A phenylalanine on a loop, next to a proline, was the landmark of this site, which otherwise lay mostly along helices. The target was a NIF system FeS cluster assembly NifU C-terminal domain-containing protein from Bacteroidota, possibly just one domain of it, and the binder was a 93-residue minibinder. All structures and outcomes here were computed, with none measured in an assay.

Target sequence: MLERVEKALKKIRPYLVADGGDIVVVDLSDDMVLRVELKGACQGCPFSLQTLKAGVETAIKNEVPEIREVVDISAY

Starting binder: QEYRDLLAEAAEKVIRLTGSEKAKKKLRRLMKDAEDDKVMQAFFIAILISFLKQLIKKNGETEEVKEIKRLLEEIIKKDPTYREFFEEFLKMQ

At the start, the binder's second helix lay against the target's Tyr15, Pro46 and Phe47, and its third helix ran from the target's Lys11 and Ile12 to Thr51. A script chose the changes. Each mutant was built on and compared with the baseline, the best design up to that point.

## Mutant 1

K22R+D79S+R83A altered binder Lys22, which lay against target Pro46 and hydrogen-bonded to the Gly44 backbone, and two residues without lasting target contacts. The predicted effect was negative. Arg22 formed a salt bridge with target Asp19 but dropped the backbone bond, and binder Phe43 left target Ala59. No single change could be blamed.

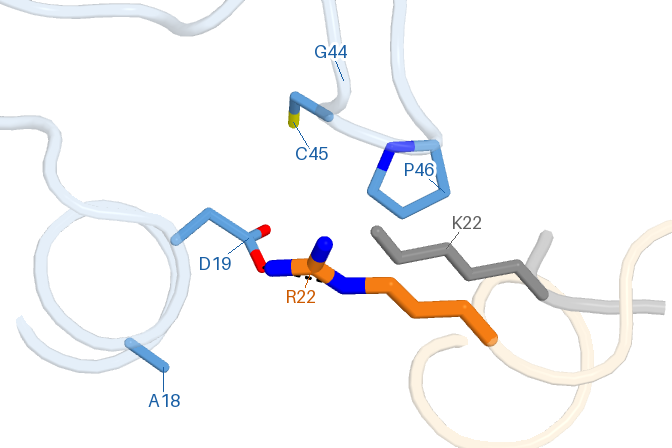
K22R near target Asp19, Gly44 and Pro46, with the old side chain gray, the new one orange and target residues blue. The close-ups each come from a single predicted structure, whose polar contacts are dashed; a bond that most other predictions lack is treated as absent in the text.

## Mutant 2

In A46R+Q54F, the replaced binder residues were Ala46, which rested on target Thr58, and Gln54, which hydrogen-bonded to target Thr51. This mutant was predicted to bind far worse, and it could not be placed reliably on the target. Arginine may have crowded a tight spot, and phenylalanine could not supply the hydrogen bond.

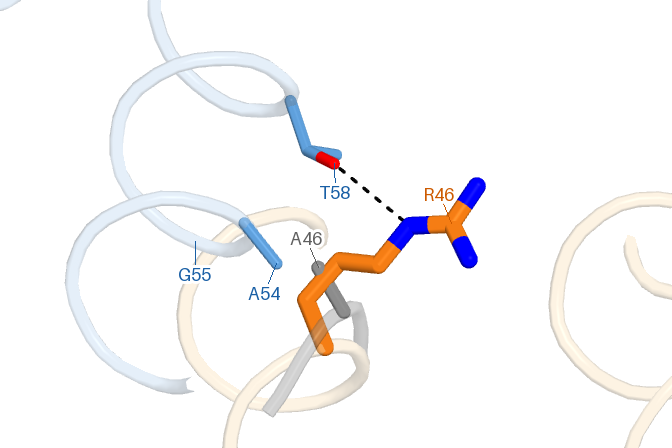
A46R with target Ala54, Gly55 and Thr58.

## Mutant 3

R29Y+S50Q+F51Y changed binder Arg29, which lay on target Tyr15, Ser50, hydrogen-bonded to target Thr51, and Phe51, which met target Phe47. Predicted binding was worse. Tyr29 and Tyr51 kept those partners, and Tyr51 added a hydrogen bond to the target's Pro46 backbone. The longer Gln50 reached target Ala54 but lost the bond to Thr51, one possible cost.

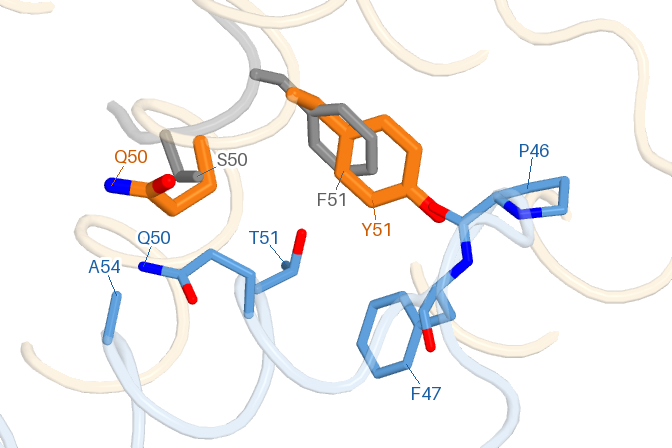
S50Q and F51Y beside target Pro46, Phe47, Thr51 and Ala54.

## Mutant 4

K26Q+R29K+A46M replaced binder Lys26, which paired with target Asp19 and lay across Pro46 and Phe47, along with Arg29 (on target Tyr15) and Ala46 (on target Thr58). The predicted effect was negative. Gln26 and Lys29 made backbone-mediated hydrogen bonds with target Tyr15, and Met46 reached target Gly55. However, the salt bridge vanished, as did binder Gln54's bond to target Thr51. Lost charge or added bulk could have been responsible.

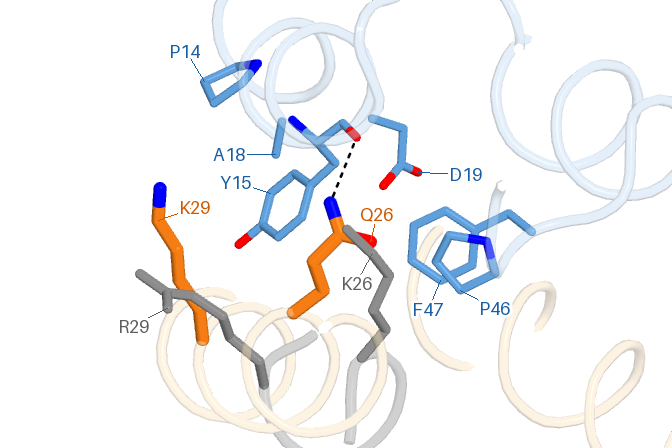
K26Q and R29K near target Tyr15, Asp19, Pro46 and Phe47.

## Mutant 5

K38S+T81S+Y82F involved binder Lys38, which only grazed target Asn62, and two residues with no persistent hold on the target. The mutant was predicted to bind better and became the baseline. Ser38 and the backbone of binder Val39 both hydrogen-bonded to target Asn62. A short polar side chain may have let the third helix settle closer, though none of the three changes was tested alone.

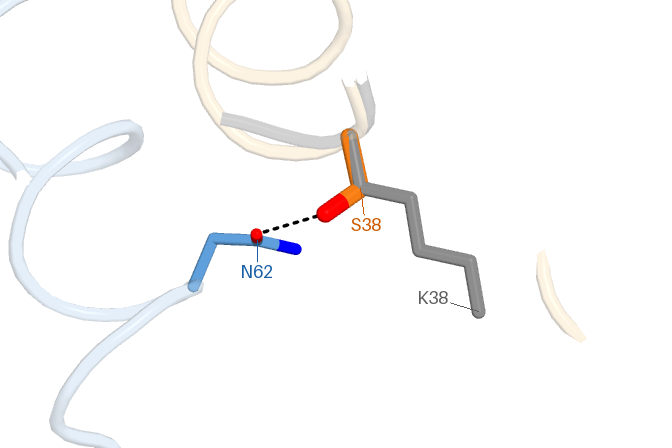
K38S next to target Asn62.

## Mutant 6

V39T+I49V changed binder Val39, nestled among target Ala8, Lys11 and Ala59, and Ile49, which did not engage the target. Predicted binding was about the same, so the baseline stayed. Threonine, similar in shape to valine, kept those neighbours and hydrogen-bonded to target Asn62 and Glu63. The new polar contacts may only have repaid the cost of taking a hydroxyl out of water.

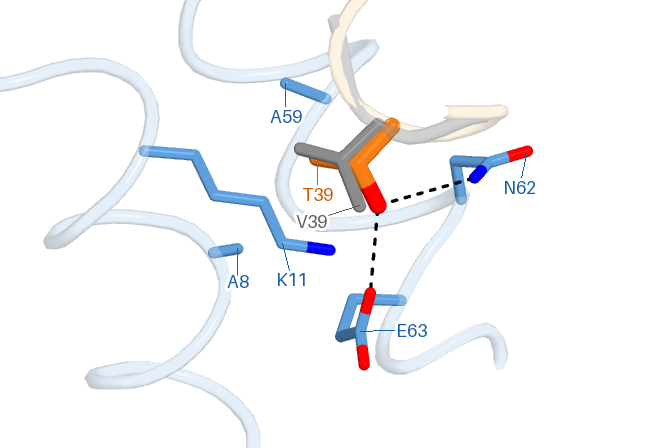
V39T among target Ala8, Lys11, Ala59, Asn62 and Glu63.

## Mutant 7

D37S replaced the binder loop aspartate that formed a salt bridge with target Lys11. The predicted effect was strongly negative. Ser37 still hydrogen-bonded to that lysine, and binder Phe85 shifted from target Thr58 to Ala54. A neutral hydroxyl was apparently a poor substitute for a negative charge here.

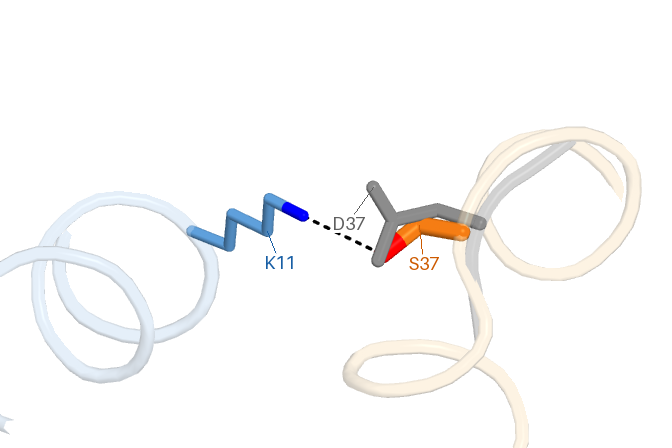
D37S facing target Lys11.

## Mutant 8

K26F+F51T+F85Q altered binder Lys26, the partner of target Asp19, and two binder rings, Phe51 on target Phe47 and Phe85 on target Thr58. The predicted effect was roughly neutral. Phe26 lay against target Tyr15, Pro46 and Phe47, while binder Lys22 took over the salt bridge to Asp19. Thr51 and Gln85 only brushed their old partners. Gains and losses may have cancelled.

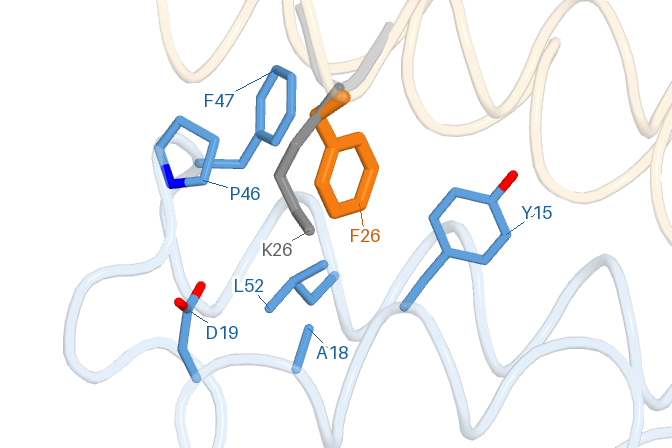
K26F among target Tyr15, Asp19, Pro46 and Phe47.

## Mutant 9

K22R+S50A changed binder Lys22, at target Gly44 and Pro46, and Ser50, hydrogen-bonded to target Thr51. The pair was predicted to bind much worse. Arg22 held no lasting contact with the target, and Ala50 touched Thr51 without a hydroxyl to bond with it. Losing polar anchors on both helices plausibly loosened the fit.

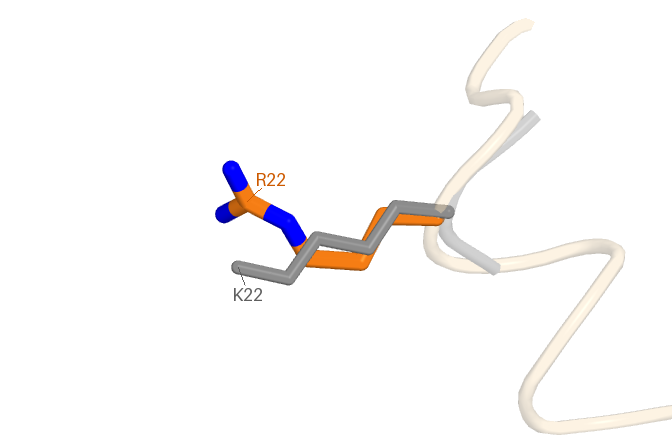
K22R with the old binder superimposed on the new pose, and no target residue near enough to draw.

## Mutant 10

R4A+K22R combined a change at binder Arg4, which had no regular target partner, with another at Lys22, beside target Gly44 and Pro46. The predicted effect was large and negative. Yet Arg22 kept both contacts and added a salt bridge to target Asp19, so the contacts did not explain the result. Arg4 might have mattered within the binder's own fold.

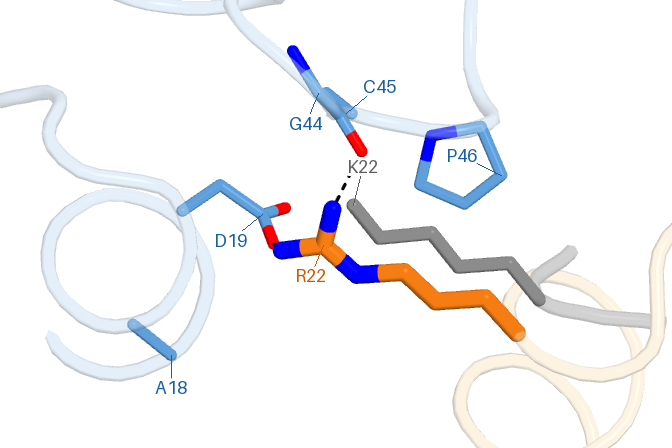
K22R by target Asp19, Gly44 and Pro46.

## Mutant 11

R29Y alone replaced the binder arginine lying on target Tyr15. Predicted binding hardly moved. Tyr29 made the same contact, suggesting that a ring served as well as arginine's long side chain. It also hinted that mutant 3 had suffered from its other changes, although the baseline had since changed.

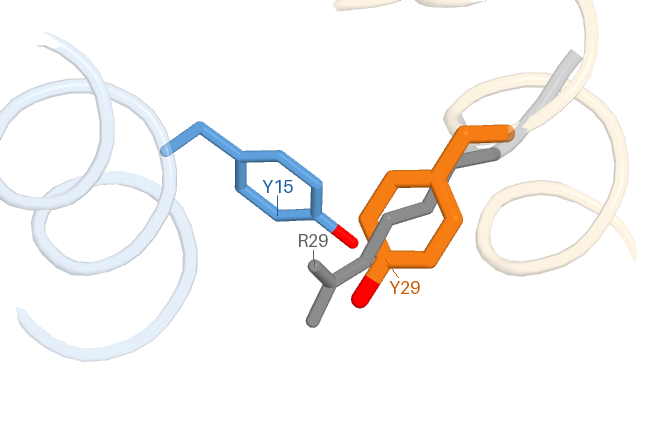
R29Y against target Tyr15.

## Mutant 12

F43Y added a hydroxyl to the binder ring seated among target Ile12, Gly55, Val56 and Ala59. The predicted effect was positive, and Tyr43 joined the baseline. It kept the same neighbours, and binder Asp33 gained side-chain packing with target Tyr15. The slightly longer residue may have filled this nonpolar hollow better, but no new hydrogen bond accounted for the gain.

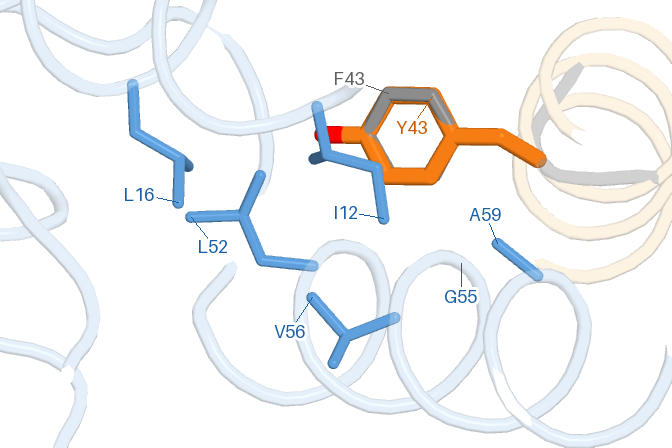
F43Y surrounded by target Ile12, Leu16, Leu52, Gly55, Val56 and Ala59.

## Mutant 13

K22R, now alone, replaced the binder lysine at target Gly44 and Pro46. It was predicted to bind about as well as the baseline and was not kept. Arg22 retained those contacts and bridged to target Asp19, which binder Lys26 already engaged, so the extra pairing may have been redundant. This cast suspicion on the accompanying changes in mutants 1, 9 and 10, although those had earlier baselines.

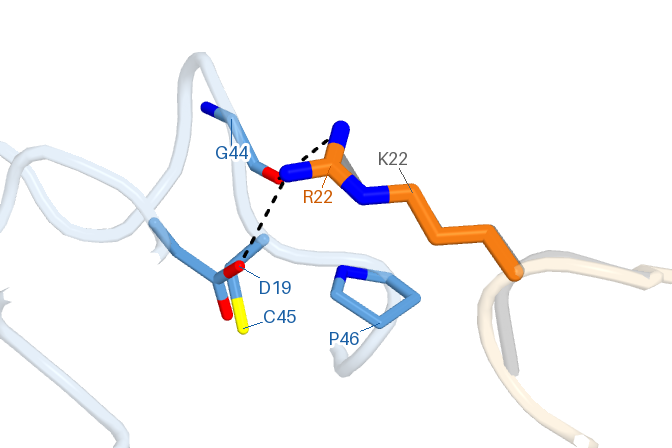
K22R alongside target Asp19, Gly44 and Pro46.

## Mutant 14

K26Y+D37Y+Y43W put large rings in place of binder Lys26 and Asp37, the partners of target Asp19 and Lys11, and of Tyr43, in the hollow by target Ile12. Predicted binding was far worse, with no trustworthy model of the complex. Both residues lost their charges, and tryptophan may have overfilled the hollow, but the effects could not be separated.

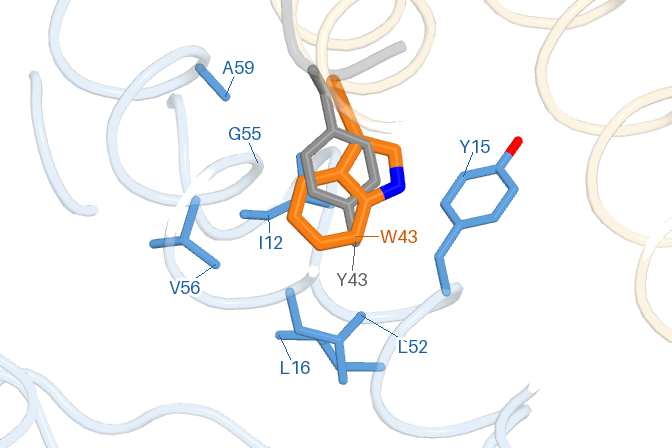
Y43W with target Ile12, Tyr15, Leu16, Gly55, Val56 and Ala59.

## Mutant 15

K26F alone removed the binder lysine that paired with target Asp19, hydrogen-bonded to the Tyr15 backbone and covered Pro46 and Phe47. The predicted effect was sharply negative. Phe26 touched target Tyr15 and Phe47, while binder Lys22 turned to target Asp19 and let go of Gly44 and Pro46. The ring apparently could not replace lysine's polar bonds. In mutant 8, the accompanying changes or the earlier baseline may have offset that cost.

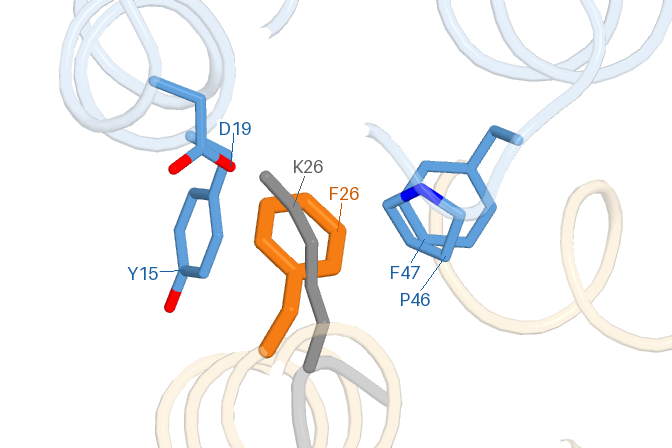
K26F beside target Tyr15, Asp19, Pro46 and Phe47.

## Mutant 16

V39T alone changed the binder valine among target Ala8, Lys11 and Ala59, whose backbone bonded to Asn62. The prediction showed no clear difference. Thr39 kept the packing and hydrogen-bonded to target Glu63 instead of Asn62. As in mutant 6, either small branched side chain seemed to fit.

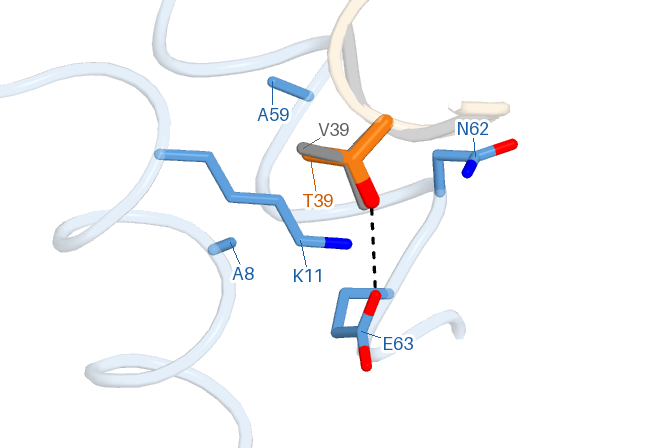
V39T near target Ala8, Lys11, Ala59, Asn62 and Glu63.

## Mutant 17

K22R+A46G changed binder Lys22, at target Gly44 and Pro46, and Ala46, on target Thr58. This mutant was predicted to bind better, and both changes were carried forward. Arg22 bonded to target Asp19 and Gly44, while Gly46 skimmed target Ala54, Gly55 and Thr58. Binder Val39 and Met40 reached target Ile12, although the hydrogen bonds to target Asn62 were lost. Since K22R alone had been neutral on this baseline, the gain pointed to glycine or to the combination. Removing the methyl group perhaps let the helix reseat.

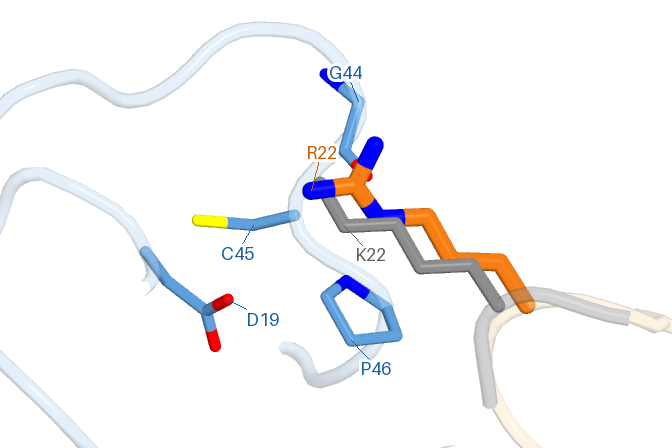
K22R close to target Asp19, Gly44 and Pro46.

## Mutant 18

K26F was tried on the new baseline, where binder Lys26 still bonded to target Asp19 and the Tyr15 backbone. The mutant was predicted to bind much worse. Phe26 lay on target Tyr15, Pro46 and Phe47 but made neither polar bond, and binder Leu30 lost target Phe47. Having Arg22 in the binder evidently did not make up for the lysine.

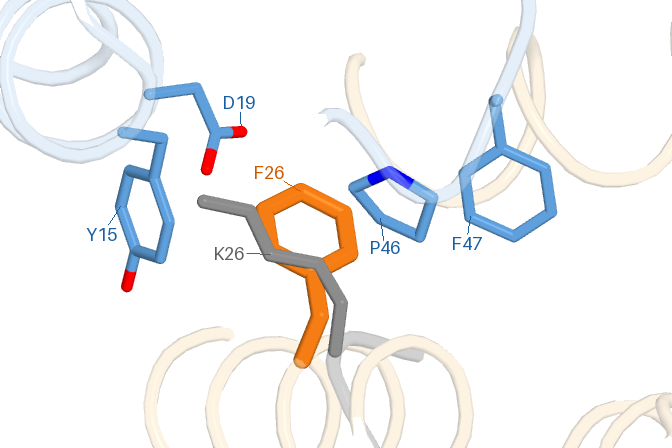
K26F with target Tyr15, Asp19, Pro46 and Phe47.

## Mutant 19

K26N put a short, neutral amide in place of the same binder lysine, which spanned target Tyr15, Asp19, Pro46 and Phe47. The predicted effect was heavily negative. Asn26 hydrogen-bonded to target Asp19 but lost the salt bridge, the backbone bond and the packing on the loop. Polarity alone seemed insufficient without lysine's length and charge.

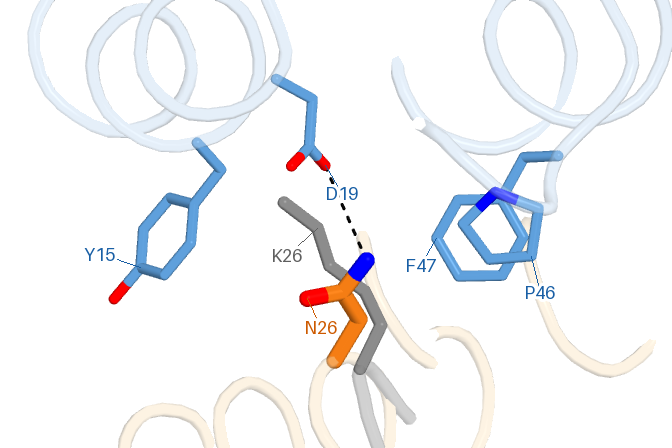
K26N near target Tyr15, Asp19, Pro46 and Phe47.

## What the predictions favored

The best design was mutant 17, which carried K22R+K38S+F43Y+A46G+T81S+Y82F relative to the start. It was predicted to bind far better than the starting binder, and its interface was modelled with confidence.

Final binder: QEYRDLLAEAAEKVIRLTGSERAKKKLRRLMKDAEDDSVMQAYFIGILISFLKQLIKKNGETEEVKEIKRLLEEIIKKDPSFREFFEEFLKMQ

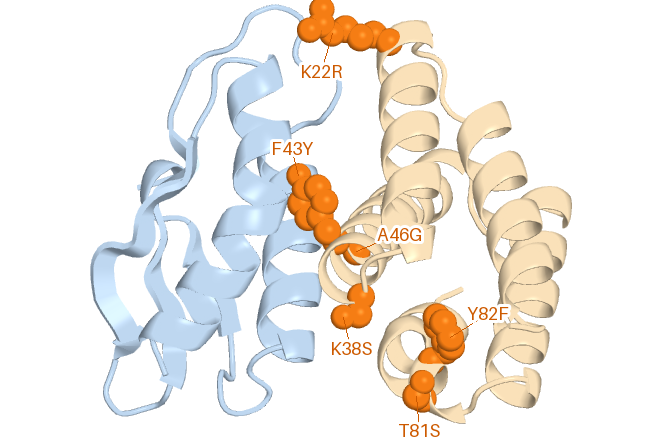
The final complex, with the target pale blue, the binder pale orange and side chains that differ from the start as orange spheres.

The predictions favored an opposite charge at each of two target residues: binder Asp37 for target Lys11, and binder Lys26 for target Asp19. Lysine's carbon chain also covered target Pro46 and Phe47. Binder Leu27, Leu30, Ile47 and Phe51 completed the nonpolar cover of that phenylalanine, while binder Leu30, Asp33 and Met40 met target Tyr15.

Along the third helix, the models preferred tyrosine to phenylalanine at binder position 43, against target Ile12, Gly55 and Val56. Glycine at binder position 46 and serine at 38 arrived in improved mutants, though neither was tested alone. Binder Ser50 and Gln54 hydrogen-bonded to target Thr51, and every mutant that replaced either was predicted to bind worse, always with other changes present. There was latitude for lysine or arginine at binder position 22, arginine or tyrosine at 29, and valine or threonine at 39.

The clearest things to avoid, by prediction, were serine at binder position 37 and phenylalanine or asparagine as a lone change at 26. Bulky residues at binder position 46 and tryptophan at 43 were also suspect, on the weaker evidence of combined changes.